The target is a cupin domain-containing protein from Rhodoligotrophos.

Target sequence: MGIITLDRHAPDSPKPEADRPGKVISGNPTNITWNFTEHEDGRLVSGMWESEVGKWEASFPEWEFCHIISGEVIITVGNKATTYRAGDAFVMEPGLVCTWEVTQKLLKHYVILAPKG

Starting antibody Fv, numbered sequentially along each chain (H: heavy, L: light; unprefixed residues are the target's): VH: QVQLVQSGAEVKKPGSSVKVSCKVSGGTFNRDIINWVRQAPGQGLEWMGRIIIKFGKTNYAQKFQGRVTITADESTSTAYMELSSLRSEDTAVYYCARSRLFSRKAIWGQGTMVTVSS VL: DIQMTQSPSSLSASVGDRVTITCQASQDISMYLNWYQHKPGKAPNLLISDAFLLQTGVPSRFSGSGSGTHFTFTISSLQPEDIATYYCQHGYYRSPTTFGQGTKLEIK

Here is the predicted structure of the unmutated complex.
């Protein structure tokens, strides 16, 4: 119980997990995740996520809140593109299918809530 | 790189038990989800159960409820699947598979042949 | 447990053919549907997650679609190395998972 600070540079920060998107359209986007909190057997998680420049097809079966710390991403849903930059926040509703185009190395906070199952 | 190495092949008699191990290296085991899947000769893939290691939470397929026990030992980064009251129909290759929360990736062990014969 | 029904159970096709396999779930599973390729003597190989999301290194001739209860897996131009059994799988870590019964694919 208490306050958990999301500081990826702290000595007790979670070990980062590297990954790549499965369907890359361009670039070499390597993603790094720091998963700071986990509740309800992993149903609710929060942390930080970083991506190198690139473009890929993405899906979001879970509800996700994002707050952009630095960098730039263009998210396209259907034929509508929206650009997000430092200080912007948005929510991806469950079932979203889109493309992500990171145009400047991106860092974000996230909160993910999975369905009950 | 995460690797899953399973224990070797076993020959068992009906009515006995088998315990298959799955050692996970190259990751943070506490954050892993380990699933167990089997395939009997000439049959499809059949999910048996899983453990979410951080929470010690298990889920079992209804068919195996009461006969299967899945455990984990964090000190050795090893998950175990124990199947009791073995029958000839339990002859199969048993696989462990590792994933993480919200990951779209799965990494599989090499499989363990278990033969149940009199 | 959720039941997953694949169709067809077996299929023969020629190199270059378009192959389609369907999967029906007994209840709404949103997009939590995976497609696996399984060759004898090898571990199962995840091809597609979230009904459509191609995994790293998987050729673009493989694709998937669907949501809810009805899902489709397609090989746009069949290759000799695609001989395998294909499984759909309802996979979500917070609920029991189920594989379809499989579709055995052979080349003529």
């Amino acid at each position: 119980m208490g306050i958990i600070t999301l500081d990826r540079h702290a000595p007790d920060s979670p070990k980062p997990e590297a990954d790549r998107p499965g369907k890359v359209i361009s670039g070499n986007p390597t993603n790094i995740t720091w998963n700071f909190t986990e509740h309800e057997d992993g149903r609710l998680v929060s942390g930080m996520w970083e991506s190198e420049v690139g473009k890929w097809e993405a899906s979001f079966p879970e509800w996700e809140f994002c707050h952009i710390i630095s960098g730039e991403v263009i998210i396209t849903v259907g034929n509508k593109a929206t650009t997000y930059r430092a200080g912007d926040a948005f929510v991806m509703e469950p079932g979203l299918v889109c493309t992500w185009e990171v145009t400047q190395k991106l860092l974000k906070h996230y909160v993910i809530l999975a369905p009950k199952g | 790189q995460v690797q899953l190495v399973q224990s070797g092949a076993e020959v068992k008699k009906p009515g006995s038990s088998v315990k298959v191990s799955c050692k996970v290296s190259g990751g943070t085991f506490n954050r892993d989800i380990i699933n167990w899947v089997r395939q009997a000769p000439g049959q499809g893939l059949e999910w048996m159960g899983r453990i979410i290691i951080k929470f010690g939470k298990t889920n079992y397929a209804q068919k195996f409820q009461g006969r299967v026990t899945i455990t984990a030992d964090e000190s050795t980064s090893t998950a175990y699947m124990e199947l009791s009251s073995l029958r000839s129909e339990d002859t199969a290759v048993y696989y462990c598979a590792r994933s993480r929360l919200f990951s779209r990736k799965a990494i599989w062990g090499q499989g363990t042949m278990v033969t149940v014969s009199s | 447990d959720i039941q997953m029904t694949q169709s067809p159970s077996s299929l023969s096709a020629s190199v270059g053919d378009r192959v389609t396999i369907t999967c029906q779930a007994s209840q709404d599973i949103s997009m939590y549907l995976n497609w696996y390729q399984h060759k004898p003597g090898k571990a199962p190989n995840l091809l597609i997650s979230d009904a459509f999301l191609l995994q790293t290194g998987v050729p673009s001739r493989f694709s998937g679609s669907g949501s809810g209860t009805h899902f489709t897996f397609t090989i746009s131009s069949l290759q000799p190395e695609d001989i395998a059994t294909y499984y759909c799988q309802h996979g979500y870590y917070r609920s029991p998972t189920t594989f379809g019964q499989g579709t055995k694919l052979e080349i003529k």

Structures and changes in binding are all predicted by computation, not measured.

## Mutant 1

L:Leu54 in CDR-L2 rests against Lys23, and L:Ser95 in CDR-L3 grazes Gly117. What follows from L:Leu54→Thr with L:Ser95→Lys?

The mutant is a better predicted binder and becomes the reference. L:Thr54 only brushes Gly22 and Lys23, while L:Lys95 packs against Gly117 and hydrogen-bonds to its backbone. The longer reach of lysine may explain the gain, though neither substitution is tested alone.

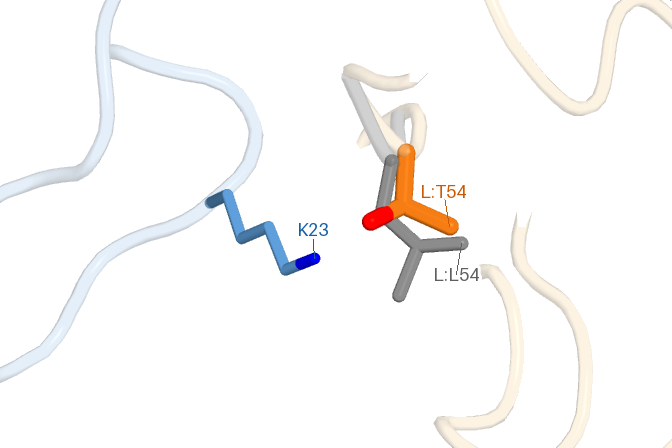
L:Leu54→Thr beside Lys23, with the old side chain gray, the new one orange and target residues blue. Each close-up shows one of several predicted models, with close polar atoms joined by dashes; the text follows the consensus of the predictions, so the two can differ.

## Mutant 2

L:Leu53 in CDR-L2 contacts Ala58 and Ser59; L:Tyr92 in CDR-L3 lies against Ala114 and Pro115, hydrogen-bonding to the proline's backbone. How does L:Leu53→Val with L:Tyr92→Phe fare?

It is a poorer predicted binder. L:Phe92 keeps the packing but lacks the hydroxyl for the hydrogen bond, and the shorter L:Val53 scarcely reaches the target. Either loss could matter.

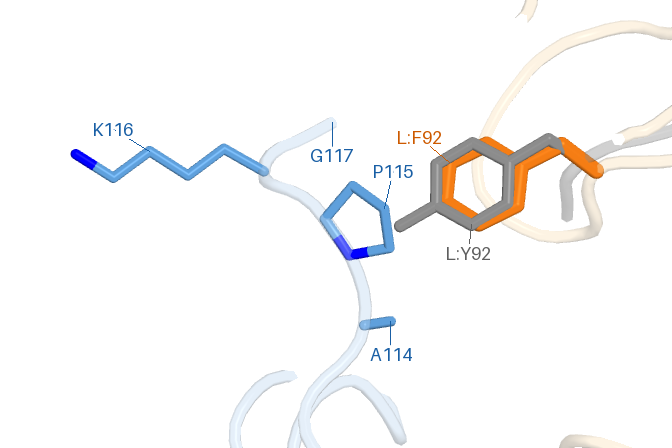
L:Tyr92→Phe beside Ala114, Pro115, Lys116 and Gly117.

## Mutant 3

H:Arg104 in CDR-H3 touches Pro61 and forms a salt bridge with Glu62. L:Arg94 in CDR-L3 bonds to the Glu40 backbone and lies against Arg43. What do H:Arg104→Lys and L:Arg94→Leu do?

They give a better predicted binder, the new reference. H:Lys104 makes only glancing contact, while L:Leu94 still packs against Arg43. Removing a positive charge beside that arginine plausibly outweighs the lost polar bonds.

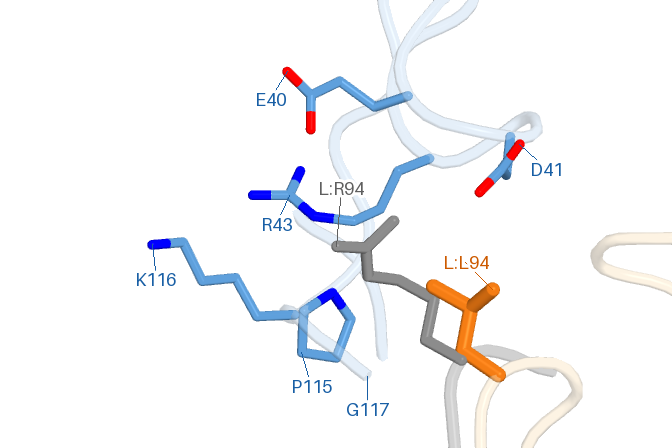
L:Arg94→Leu near Glu40, Asp41 and Arg43.

## Mutant 4

H:Phe55 in CDR-H2 covers Asp41 and Gly42, and L:Tyr93 in CDR-L3 bonds to the backbone of Asp41 and Arg43. What happens with H:Phe55→Ser and L:Tyr93→Gln?

Predicted binding is about the same, and the reference stands. H:Ser55 skims Asp41, and L:Gln93 has no lasting contact. H:Ile52 now meets Asp41, perhaps compensating, but neither ring appears essential.

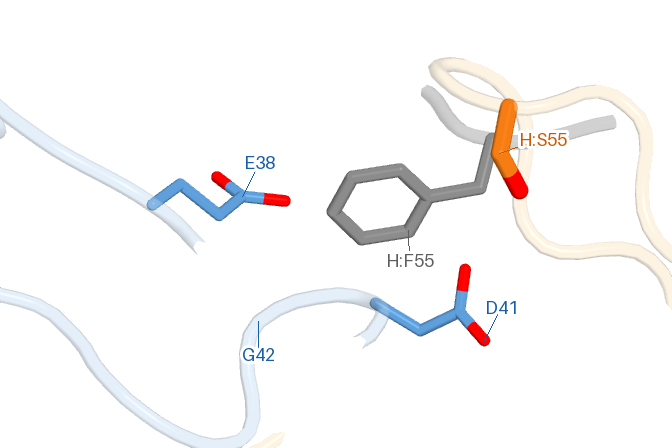
H:Phe55→Ser near Glu38, Asp41 and Gly42.

## Mutant 5

H:Phe55 sits over Asp41 and Gly42, while L:Tyr92 holds Ala114, Pro115 and Gly117. What is the effect of H:Phe55→His with L:Tyr92→Lys?

The result is a poorer predicted binder. H:His55 hydrogen-bonds to Glu38, but L:Lys92 retains only Gly117, losing the bond to Pro115. Since mutant 4 tolerates losing H:Phe55, the missing tyrosine is the likelier cause.

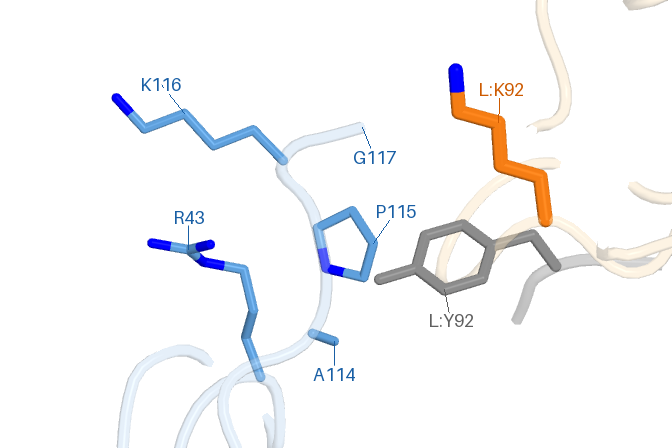
L:Tyr92→Lys near Arg43, Ala114, Pro115 and Gly117.

## Mutant 6

In the current reference, L:Leu53 lies against Lys23 and Glu57, and H:Phe55 against Asp41 and Gly42. What if H:Phe55→His accompanies L:Leu53→His?

This pair makes a far poorer predicted binder. H:His55 keeps Asp41, but L:His53 leaves both partners and merely grazes Asp19 through Gly22. A polar ring may fit badly in leucine's place. H:Arg31 also loses its contacts with Glu17 and Asn35.

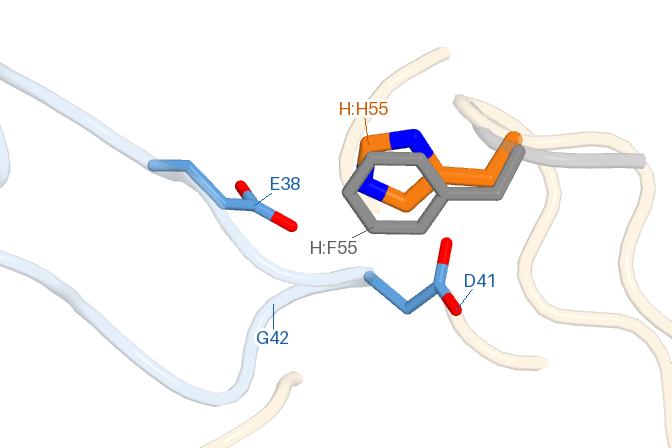
H:Phe55→His near Glu38, Asp41 and Gly42, with the old binder overlaid on the new pose.

## Mutant 7

L:Phe52 in CDR-L2 contacts Val97, and L:Tyr92 packs along Ala114, Pro115 and Gly117. How do L:Phe52→Tyr and L:Tyr92→Val compare?

The mutant is a much poorer predicted binder. L:Tyr52 still meets Val97, whereas L:Val92 makes no steady contact, and L:Tyr32 loses its hydrogen bond to Glu62. Valine is probably too short to replace the ring's packing, and it has no hydroxyl for Pro115.

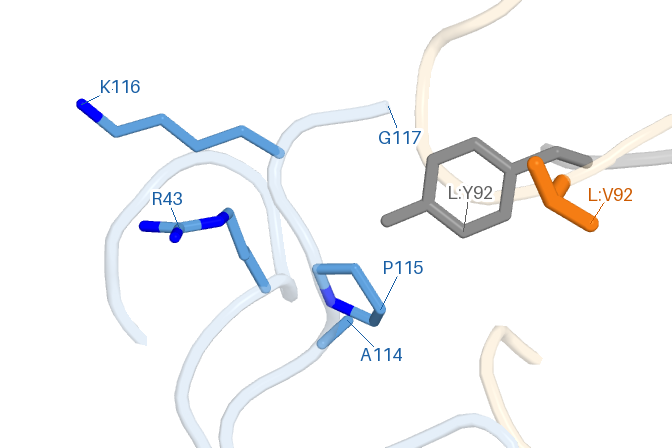
L:Tyr92→Val near Ala114, Pro115, Lys116 and Gly117.

## Mutant 8

In CDR-H3, H:Arg100 forms a salt bridge with Glu17, and H:Lys104 lightly touches Ser59, Pro61 and Glu62. What comes of H:Arg100→Tyr with H:Lys104→Leu?

A far poorer predicted binder results. H:Tyr100 packs against Glu17 without pairing its charge, and H:Leu104 has no stable contact. H:Arg98 picks up a bridge to Glu17 as H:Arg31 loses one. Removing two positive charges from this acidic surface is probably costly.

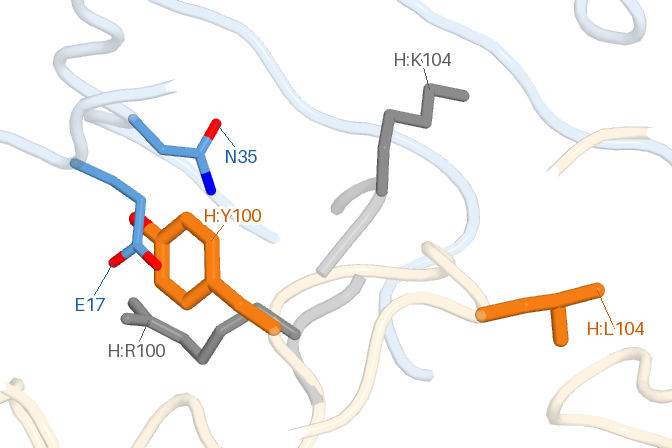
H:Arg100→Tyr and H:Lys104→Leu with Glu17 and Asn35, the old binder overlaid on the new pose.

## Mutant 9

L:Tyr32 in CDR-L1 contacts Pro61 and Pro115 and hydrogen-bonds to Glu62; L:Phe52 rests on Val97. What follows from L:Tyr32→Ala with L:Phe52→Leu?

The pair yields a much poorer predicted binder. L:Ala32 hardly reaches Pro61, L:Leu52 hardly reaches Val97, and the binder shifts on the target. Aromatic rings pack well against proline and valine, so these two likely help seat the light chain.

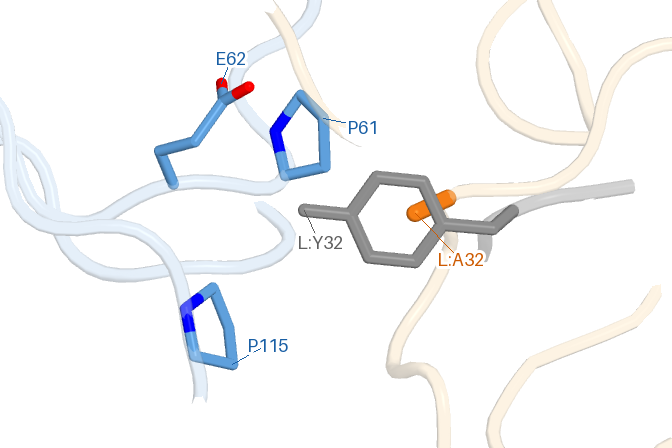
L:Tyr32→Ala near Pro61, Glu62 and Pro115.

## Mutant 10

H:Arg100 pairs with Glu17, and L:Leu53 touches Lys23 and Glu57. How does H:Arg100→Ser with L:Leu53→Phe fare?

It is a far poorer predicted binder. H:Ser100 is neutral and barely reaches Glu17, while L:Phe53 packs against Pro21 instead of leucine's partners. The lost salt bridge echoes mutant 8 and the misplaced ring echoes mutant 6, so both may contribute.

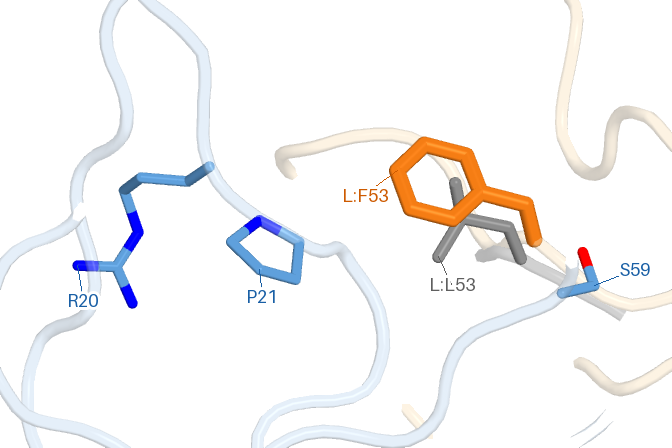
L:Leu53→Phe near Arg20, Pro21 and Ser59, with the old binder overlaid on the new pose.

## Mutant 11

H:Arg31 in CDR-H1 touches Asn35 and forms salt bridges with Glu17 and Glu38, while L:Thr54 brushes Lys23. What do H:Arg31→His and L:Thr54→Tyr do?

They make a poorer predicted binder. L:Tyr54 packs against Gly22 and Lys23 and adds a backbone hydrogen bond with Gly22, but the mostly neutral H:His31 keeps only a hydrogen bond to Glu38. The lost charge may outweigh the added packing; L:Asp50 also lets go of Ser59.

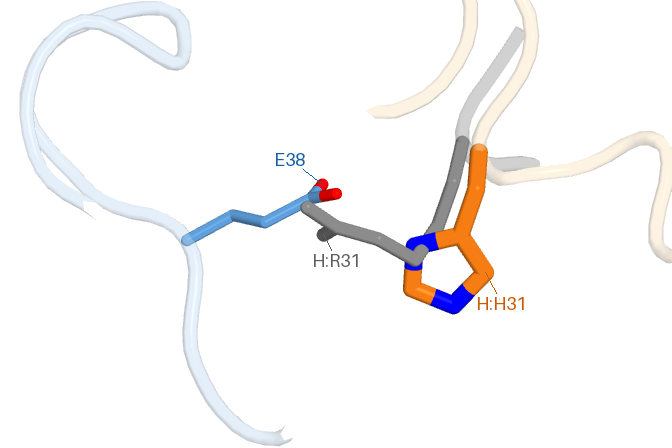
H:Arg31→His beside Glu38, with the old binder overlaid on the new pose.

## Mutant 12

H:Arg31 bridges Glu17 and Glu38, H:Leu101 in CDR-H3 contacts Gly42, and L:Gln55 in CDR-L2 grazes Gly22. What happens with H:Arg31→Lys, H:Leu101→Tyr and L:Gln55→Gly?

The mutant is a better predicted binder and takes over as reference. H:Lys31 keeps the Glu38 bridge, touches Pro14 and bonds to the backbone of Asn35 and Phe36, while H:Arg98 pairs with Glu17. The larger H:Tyr101 spans Glu38, Gly42 and Val45. L:Gly55 still just grazes Gly22, so the heavy-chain substitutions are the likelier contributors.

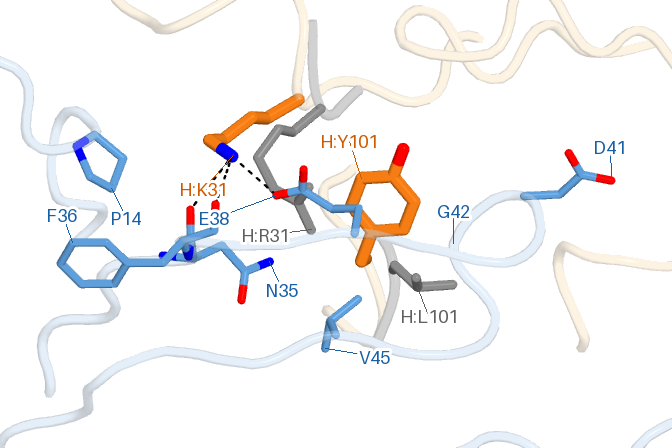
H:Arg31→Lys and H:Leu101→Tyr among Asn35, Phe36, Glu38, Gly42 and Val45, with the old binder overlaid on the new pose.

## Mutant 13

H:Tyr101 covers Glu38, Gly42 and Val45, and L:Met31 in CDR-L1 contacts Pro61 and Gly95. What is the effect of H:Tyr101→Leu with L:Met31→Leu?

This is a far poorer predicted binder. H:Leu101 reaches only Gly42, and H:Lys31 loses its backbone hydrogen bonds. L:Leu31 trades Pro61 for Val97. The tyrosine may both fill space and help hold H:Lys31 in place.

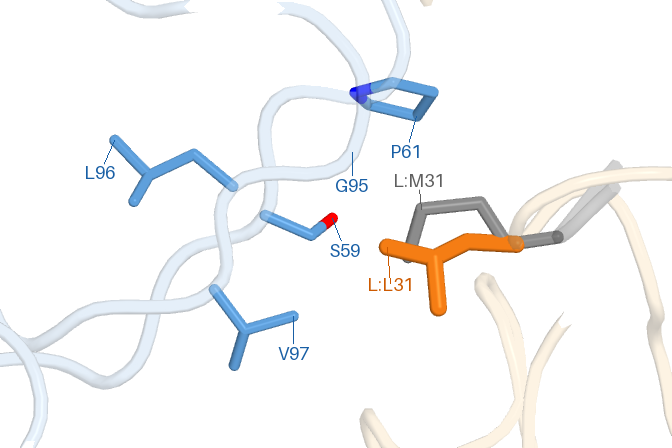
L:Met31→Leu near Ser59, Pro61, Gly95 and Val97.

## Mutant 14

L:Ile29 in CDR-L1 has no steady target contact, while L:Met31 touches Pro61 and Gly95. What does L:Ile29→Val with L:Met31→Leu do?

Predicted binding is essentially unchanged, so the reference stays. L:Val29 remains out of contact, and L:Leu31 only skims Ser59 and Val97. That tolerance points to the loss of H:Tyr101 as the main cost in mutant 13.

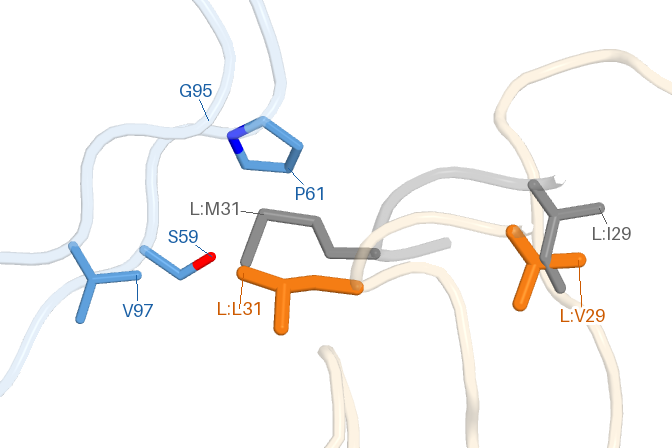
L:Met31→Leu and L:Ile29→Val near Ser59, Pro61, Gly95 and Val97.

## The final design

Mutant 12, which also carries the substitutions of mutants 1 and 3, is the best design and a far better predicted binder than the start.

Final sequence: VH: QVQLVQSGAEVKKPGSSVKVSCKVSGGTFNKDIINWVRQAPGQGLEWMGRIIIKFGKTNYAQKFQGRVTITADESTSTAYMELSSLRSEDTAVYYCARSRYFSKKAIWGQGTMVTVSS VL: DIQMTQSPSSLSASVGDRVTITCQASQDISMYLNWYQHKPGKAPNLLISDAFLTGTGVPSRFSGSGSGTHFTFTISSLQPEDIATYYCQHGYYLKPTTFGQGTKLEIK

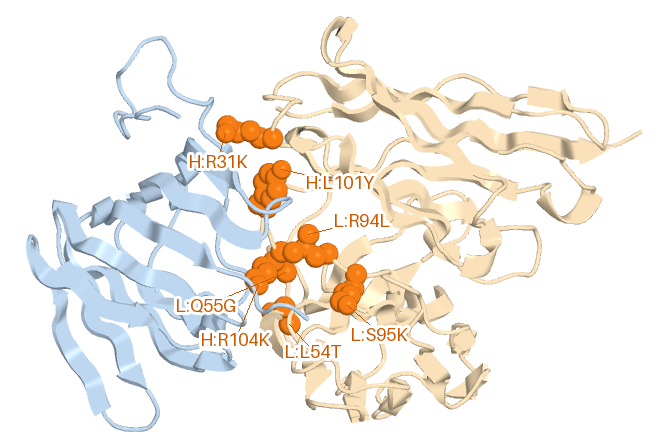
The final complex, with the target pale blue, the binder pale orange and side chains that differ from the start as orange spheres.

## What the target wants

Because substitutions come in groups, these preferences are inferred. The predictions favor positive side chains facing the target's acids, notably H:Lys31 at Glu38 and H:Arg100 at Glu17. Beside Arg43 they favor the neutral L:Leu94, and at Gly117 the long L:Lys95.

They also favor aromatic packing: H:Tyr101 across Glu38, Gly42 and Val45, L:Phe52 on Val97, and L:Tyr32 and L:Tyr92 against the prolines, hydrogen-bonding to Glu62 and the Pro115 backbone respectively. H:Phe102 contacts Val45, Ile112 and Ala114 but is never varied.

H:Phe55, L:Tyr93, L:Ile29 and L:Met31 appear to tolerate some change. The predictions argue against shrinking the other tested aromatics, dropping the L:Tyr92 hydroxyl, neutralizing H:Lys31 or H:Arg100, and replacing L:Leu53 with valine or a ring.